# Fitting a minibinder to an actinomycete endonuclease

How does a small protein grip a surface where oily side chains lie among charged ones? That is the problem posed by this site on an endonuclease from Actinomycetes, whose sequence here may be a single domain. Isoleucine, leucine and methionine offer surface to bury, but their arginine and aspartate neighbors give up water reluctantly and need polar partners in return.

Here is the target: MATDQHAVVRVVLEHHGTTFAEELGIDVAKNTPSPLFRLLVASHLLAANIDARLGLRAARALNDAGWTTAEHLAEATDDERHEVLTEARFLRKRRTAELLGRTAHECLDRWDGDLRRLRDEADGDTGRIEELVADFSGIGAVGADIFVREVQVAWPEHHPFLGGRATDGAAALGLPRTPERLAELTDEGPEAFCRLSCALVRSDMADDAAELRAEARG

We begin with this 63-residue minibinder: MTGLFAAERRRFRRLFPRYRGSANEAYDDFLDWAIDQDDFDPAPDETFDALVEWARENGLGDQ

Predicted structure:
Amino acid sequence: MATDQHAVVRVVLEHHGTTFAEELGIDVAKNTPSPLFRLLVASHLLAANIDARLGLRAARALNDAGWTTAEHLAEATDDERHEVLTEARFLRKRRTAELLGRTAHECLDRWDGDLRRLRDEADGDTGRIEELVADFSGIGAVGADIFVREVQVAWPEHHPFLGGRATDGAAALGLPRTPERLAELTDEGPEAFCRLSCALVRSDMADDAAELRAEARG
Amino acid sequence: MTGLFAAERRRFRRLFPRYRGSANEAYDDFLDWAIDQDDFDPAPDETFDALVEWARENGLGDQ
Repeated sequence: MATDQHAVVRVVLEHHGTTFAEELGIDVAKNTPSPLFRLLVASHLLAANIDARLGLRAARALNDAGWTTAEHLAEATDDERHEVLTEARFLRKRRTAELLGRTAHECLDRWDGDLRRLRDEADGDTGRIEELVADFSGIGAVGADIFVREVQVAWPEHHPFLGGRATDGAAALGLPRTPERLAELTDEGPEAFCRLSCALVRSDMADDAAELRAEARG
Repeated sequence: MTGLFAAERRRFRRLFPRYRGSANEAYDDFLDWAIDQDDFDPAPDETFDALVEWARENGLGDQ
């Protein structure tokens, strides 16, 4: 049983080892304003539904529209944001268009468009980072969870961060549910752990834990 | 990619124990309907409740 955990981690990473930021082409590790803001927007969209597919499609559509900074997203009108979400076939088109504009303005007003200022205010306290991120209109606790899970690659003071959906994935795979114990089962560092955390979320969505555990044994 | 997370799949199965399809199949049918509705704009915490209401209206509890 215990000897199979490294094999289970290898298998889940083989099937699901792409982060959501990587899927969207967001280079979080650059730690510059645009990738960090794009991650915030993706977290907003992923939190808006009980289904990651809609959020990912919408995030790609917003990027294709050129709205990759707080300034650009704030300059777009509600109608322009709504049109892009409609073309992407998002579910909460009108409300989300309004909330995205508010999030962009809040980022400009409080953080000067630069989420590294939010990082500095949190001063290494993960509970504080979650509160500050959740305060953006439309993000909430779910979106903050998504943001911190991915941002640890650039903000390692929050590593290891697992998140609630990833915890469920770990449990189904028979893996430790604490971040520290899970980190022992993968390569060192926040990048490897972020990949594992995202893979656990993807496995939860795919409902494939029994299949992956069987593969790991063979 | 699949649709619902495990927690939502479990909730759906508890609410619709006689439905013969999967929770994800029901959700995909719900999405096909919901995306085409002009005025359908649920809050994030209302989306699962909307799925349940849709499922009841479409008779999934009677299968």

Every structure and every effect on binding we discuss is a computed prediction, with nothing measured. A script picks the changes, and each variant is built on the best design so far, which I call the template.

## The rim, from Arg53 to Asp207 of the target

Let's start with N24Q, in the binder's second helix, where Asn24 has no lasting contact with the target. Introducing this change leaves the predicted affinity about where it was. Glutamine carries the same amide one methylene farther out, and it only grazes the target's Arg53, which is presumably too little to matter. We keep Asn24.

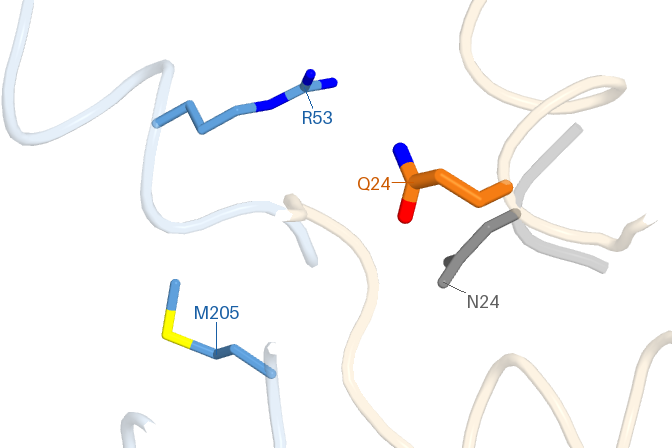
N24Q beside the target's Arg53 and Met205, with the old side chain in gray, the new one in orange and target residues in blue. Throughout, dashed lines are the polar contacts of just the one model drawn; the text follows the consensus of the predictions, so the two can differ.

Now take R9H together with D41W. The binder's Arg9, in the first helix, forms a salt bridge with the target's Asp207 and a hydrogen bond to the backbone of Asp204. The binder's Asp41, in a loop, lies against the target's Arg92 and Arg95 and bonds to the latter's backbone. This variant is predicted to bind far more loosely than the template. It has no reliable placement on the target, so there are no new contacts to read. Histidine may be too short and tryptophan too bulky, but we cannot separate their effects.

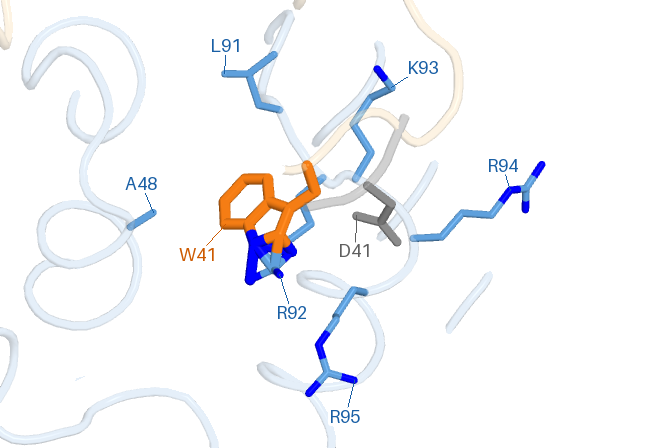
D41W with the target's Ala48 and the stretch from Leu91 to Arg95.

## The patch around the target's Ile50

F5L alters the binder's opening loop, where Phe5 rests against the target's Ile50, Arg165 and Met205. Compared with the template, the binder carrying F5L shows a large loss of predicted affinity, and no trustworthy bound arrangement emerges. Leucine is still hydrophobic, so oiliness alone seems insufficient. The broad, flat ring probably spans these neighbors in a way that a smaller, branched side chain cannot.

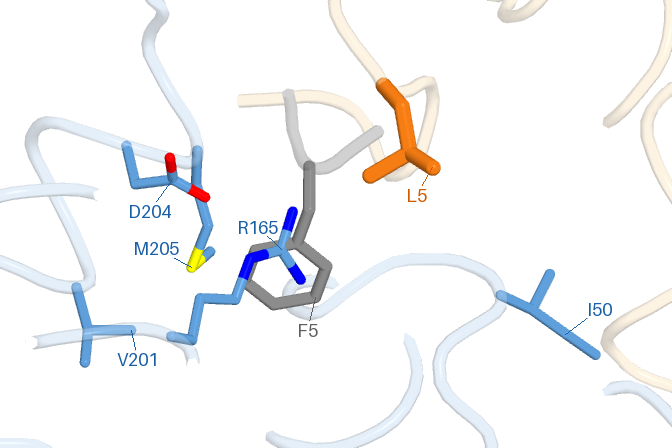
F5L among the target's Ile50, Arg165, Val201, Asp204 and Met205.

The binder's third helix approaches the same patch, with Thr47 touching the target's Ile50. Introducing T47I increases the predicted affinity. Ile47 stays against the target's Ile50 and also reaches Asn49 and Leu91. Isoleucine branches as threonine does, but trades the hydroxyl for a larger nonpolar group, which likely buries more of this surface. The variant becomes our template.

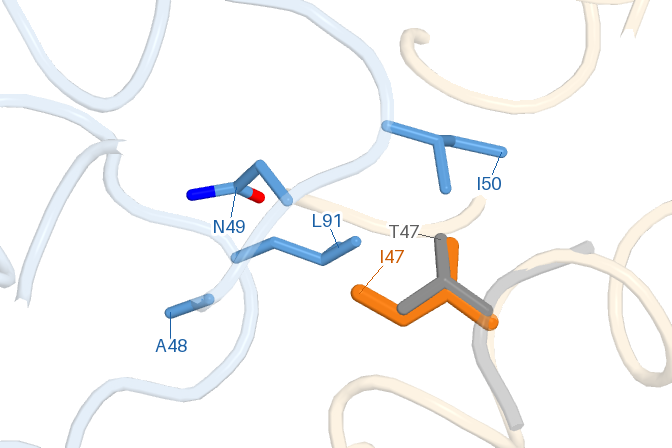
T47I with the target's Ala48, Asn49, Ile50 and Leu91.

Next come T2S and E8Q. In the template, the binder's Thr2, in the opening loop, touches the target's Arg53 and Met205, and its backbone hydrogen-bonds to Arg53. The binder's Glu8, in the first helix, leans on the target's Ile50 and pairs with Arg165. The prediction is much weaker binding.

Ser2 and Gln8 make only glancing contacts, and the start of the binder rearranges. Its Leu4 and Phe5 leave the target's Ile50, while the backbone of its Gly3 and Leu4 bonds to the target's Arg165. Losing the salt bridge could loosen this segment, although threonine's missing methyl may contribute too.

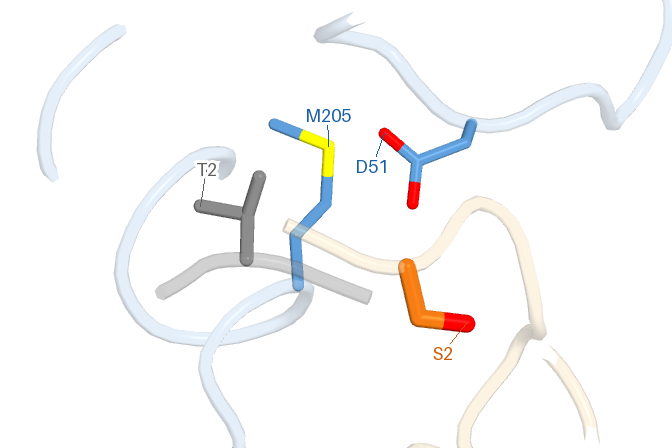
T2S near the target's Asp51 and Met205, with the old binder laid onto the new pose.

Consider I35K with I47P. The binder's Ile35, in the second helix, lies along the target's Arg89 and uses its backbone to bond with Lys93, while the binder's Ile47 covers the target's Asn49, Ile50 and Leu91. Relative to the template, this pair brings a steep fall in computed affinity, and the binder's position becomes uncertain. Proline lacks a backbone amide hydrogen and may distort the third helix, and lysine would bring positive charge near the target's Arg89. Either could be responsible.

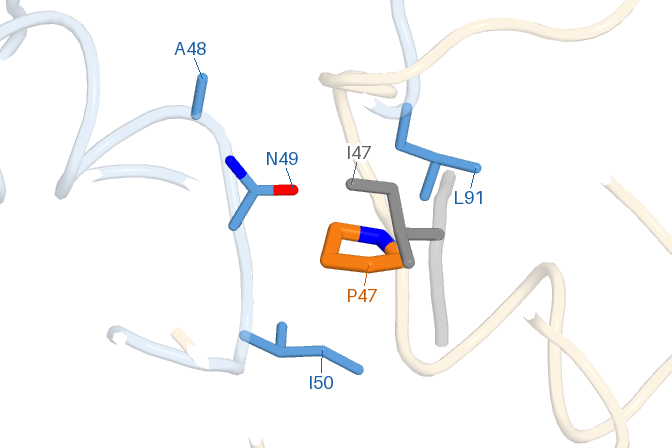
I47P near the target's Asn49, Ile50 and Leu91, with the variant laid onto the earlier design's pose.

Y27L and F48L each exchange a binder ring for leucine. Tyr27 in the second helix and Phe48 in the third both touch the target's Ile50, and the tyrosine also hydrogen-bonds to the target's Asp51. Introducing the pair sharply decreases the predicted affinity.

Leu27 still meets Ile50 but cannot make the hydrogen bond, and Leu48 has no stable contact. Some contacts appear elsewhere, yet the binder's Phe5, Ala6 and Glu8 lose their links to the target's Ile50, Asp204 and Arg165, respectively. One or both rings may help to seat the whole binder.

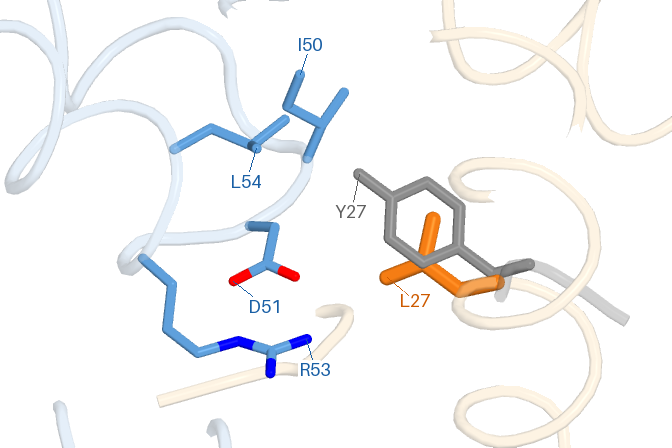
Y27L with the target's Ile50, Asp51, Arg53 and Leu54.

## The charged flanks

With D41Q we return to the binder's loop between the second and third helices. Its Asp41 now sits against the target's Arg92, Arg94 and Arg95, bonding to the backbone of Arg95. This variant is expected to be a far looser binder than the template.

Yet Gln41 keeps those contacts and adds a hydrogen bond to the backbone of the target's Arg94, so the contacts alone do not explain the loss. My inference is electrostatic: a negative charge suits a cluster of arginines, and a neutral amide gives up that attraction.

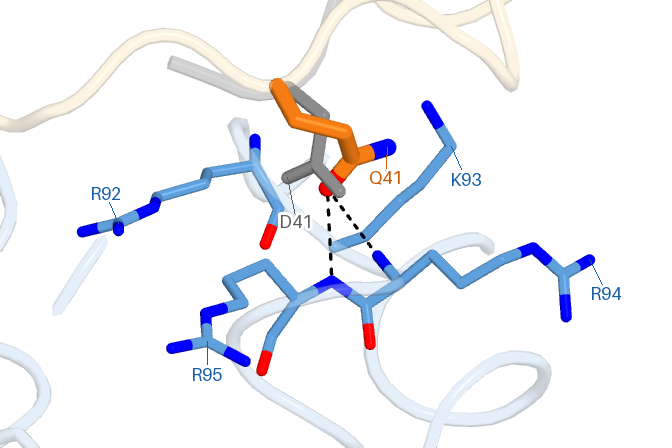
D41Q beside the target's Arg92, Lys93, Arg94 and Arg95.

Now we have R9A with F48L. Recall that the binder's Arg9 engages the target's Asp204 and Asp207, and the binder's Phe48 touches the target's Ile50. In comparison to the template, this variant shows a loss of modelled affinity. Ala9 makes no lasting contact, and Leu48 only brushes Ile50. Both shortened side chains give something up, so the cost may well be shared.

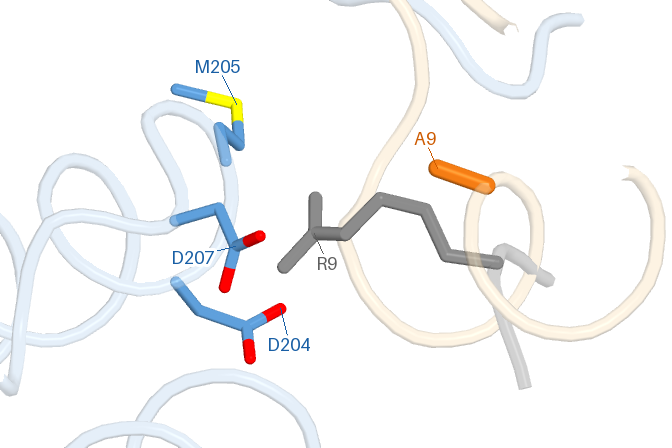
R9A with the target's Asp204, Met205 and Asp207.

E8R and R9K change neighbors in the binder's first helix, whose salt bridges run to the target's Arg165 and Asp207, respectively. Introducing them greatly lowers the predicted affinity. The binder's Arg8 still touches the target's Ile50, but puts a positive charge close to Arg165. Its Lys9 contacts the target's Asp207 without a salt bridge and bonds to the backbone of Met205, while its Phe5 exchanges the target's Ile50 for Val201. Repulsion at position 8 is a plausible cause, though this variant does not isolate it.

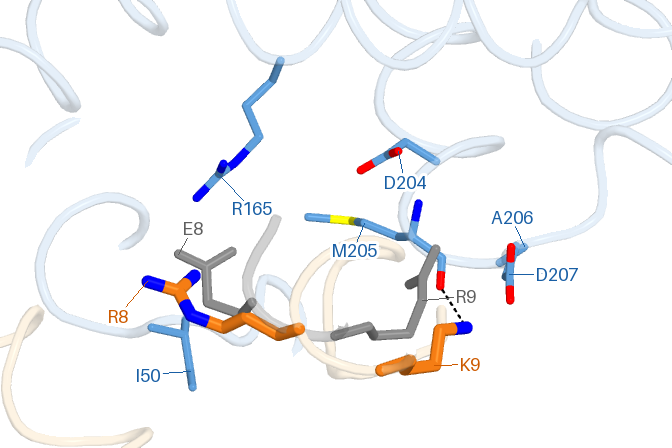
E8R and R9K with the target's Ile50, Arg165 and the stretch from Asp204 to Asp207.

## The second helix and the target's Leu54

The binder's Leu31 lies against the target's Leu54 in the template. What does L31N do? The prediction is a much looser complex. Asn31 only skims the target's Leu54 and Leu91. In addition, the binder's Ile47 loses the target's Leu91, and its Phe48 loses the target's Ile50. A polar amide probably fits poorly here, and the leucine may also support the packing of the third helix.

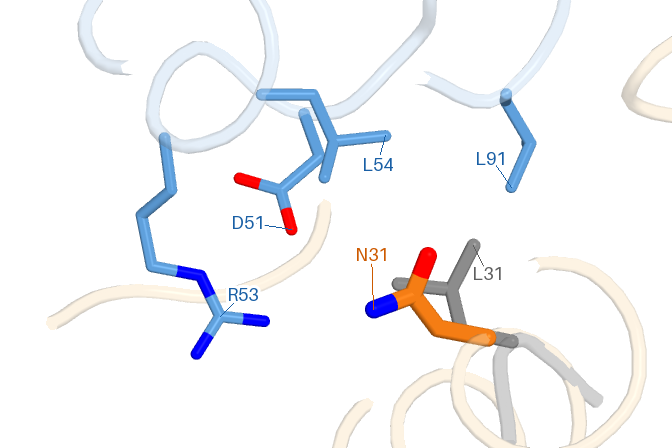
L31N with the target's Asp51, Arg53, Leu54 and Leu91.

L31P replaces the same binder leucine opposite the target's Leu54. Set against the template, this variant shows a large drop in predicted affinity, with no dependable bound structure. Both replacements remove leucine's nonpolar reach, which may be their common problem, and proline probably disturbs the helix as well.

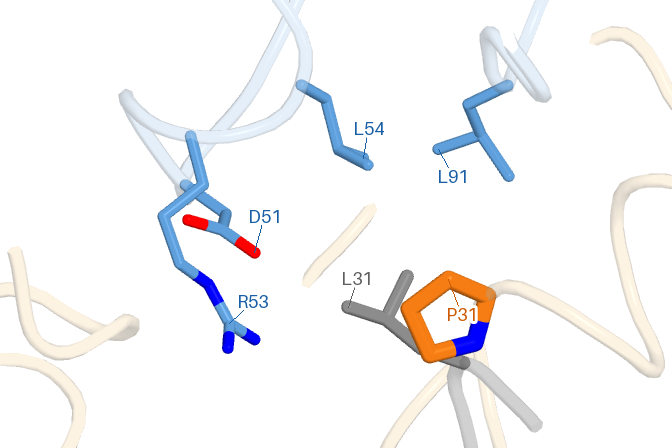
L31P with the target's Asp51, Arg53, Leu54 and Leu91.

## Where the binder's loops meet its helices

A6K falls at the start of the first helix, where the binder's Ala6 uses its backbone to hydrogen-bond with the target's Asp204. Introducing lysine strongly decreases the computed affinity. Lys6 does form a salt bridge with the target's Asp204 and touches Asp207. However, the binder's Glu8 loses its bridge to the target's Arg165, and its Arg9 loses the bond to the target's Asp204 backbone. The new ion pair seems to come at the expense of an existing network.

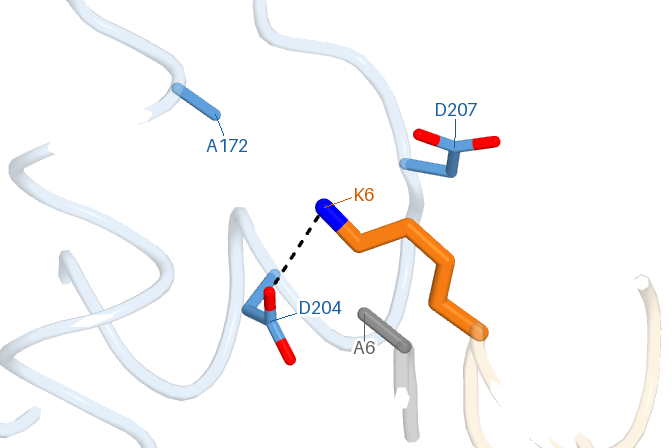
A6K near the target's Ala172, Asp204 and Asp207.

Turn to F40D with P44E. The binder's Phe40, in the loop, rests on the target's Leu91, and its Pro44, opening the third helix, meets the target's Ala48 and Arg92. This variant is predicted to bind less tightly than the template. Asp40 now touches the target's Arg94, while Glu44 hardly reaches the target's Arg92 and Arg95. Extra negative charge near the arginines apparently fails to repay the lost nonpolar contacts, though we cannot say which change costs more.

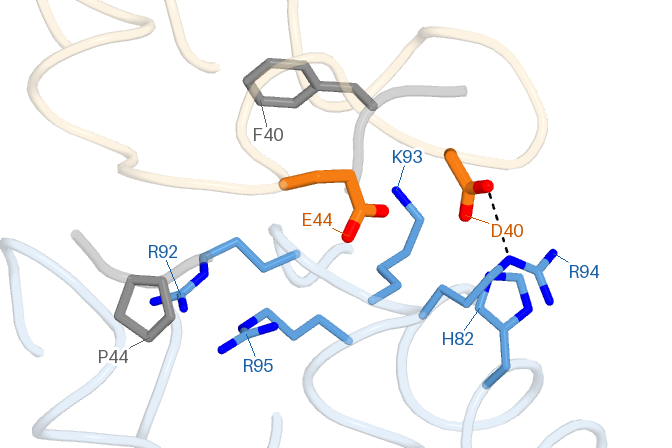
F40D and P44E near the target's His82 and Arg92 through Arg95, with the old binder laid onto the new pose.

A43T arrives with D49E. The binder's Ala43, in the same loop, only grazes the target's Arg92, and its Asp49, in the third helix, has no regular partner on the target. Compared with the template, the binder carrying both shows a gain in predicted affinity.

Thr43 and Glu49 engage the target no more than their predecessors do. Nearby, the binder's Asp41 gains a hydrogen bond to the backbone of the target's Arg94, while its Pro44 parts from the target's Arg92. A subtle shift of the loop is possible, but the contacts offer no clear explanation, and neither change can take the credit alone. Both join Ile47 in the template.

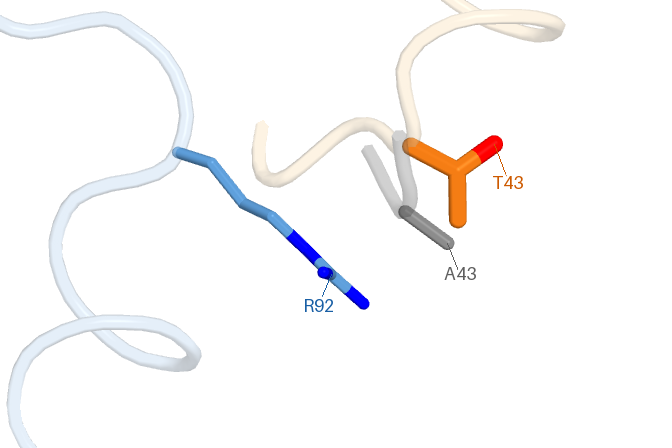
A43T beside the target's Arg92.

L4M takes us back to the opening loop, where the binder's Leu4 touches the target's Ile50. Introducing methionine leaves the predicted affinity essentially unchanged. Met4 keeps that contact, and the binder's Phe5 gains a backbone-to-backbone hydrogen bond with the target's Ile50. Either nonpolar side chain seems to serve, and the template retains leucine.

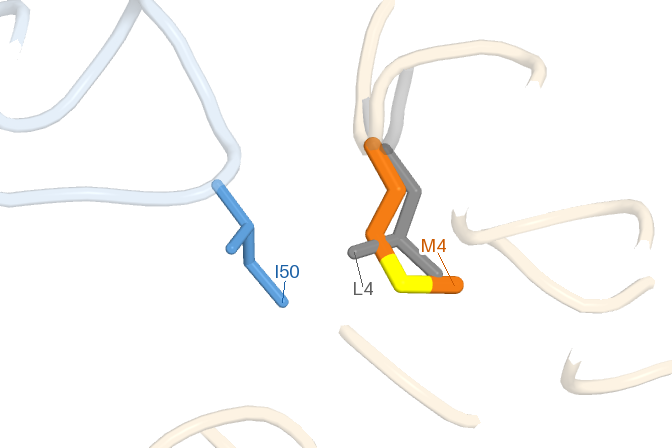
L4M beside the target's Ile50.

A7L sits in the first helix, where the binder's Ala7 makes only faint contact with the target's Arg165 and Asp168. The prediction is looser binding than the template's. Leu7 finds no consistent partner on the target, so the contacts say little about why. Perhaps it adds bulk with nowhere to be buried. We keep alanine.

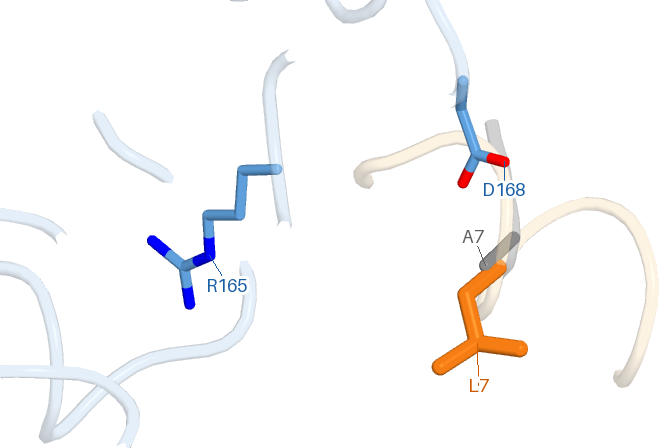
A7L near the target's Arg165 and Asp168.

## The interface as a whole

The best design carries A43T, T47I and D49E. It is predicted to bind better than the starting design, and its interface is modelled with confidence.

Here is its sequence: MTGLFAAERRRFRRLFPRYRGSANEAYDDFLDWAIDQDDFDPTPDEIFEALVEWARENGLGDQ

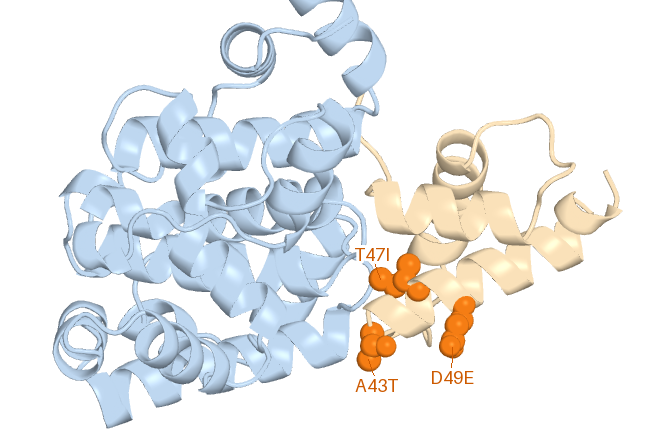
The whole final complex, with the target in pale blue, the binder in pale orange and the side chains changed by A43T, T47I and D49E as orange spheres.

So what does this target want? The predictions favor a nonpolar collar around its Ile50, extending to Leu54 and Leu91. On the binder, that means an aromatic ring at position 5, leucine at 31, isoleucine at 47, and leucine or methionine at 4. The binder's Tyr27, Phe40 and Phe48 complete this surface, although the evidence for them comes from paired changes.

Around that collar, the predictions favor matched charges. The clearest case is the binder's Asp41 among the target's Arg92, Arg94 and Arg95. Paired changes also support the binder's Glu8 facing the target's Arg165 and its Arg9 facing the target's Asp207. The binder's Thr43 and Glu49 are favored together, for reasons that remain unclear.

The predictions also favor keeping alanine at binder positions 6 and 7. They argue against putting proline within the contacting helices, shrinking the rings, neutralizing or reversing the matched charges, and adding a salt bridge that displaces contacts already in place.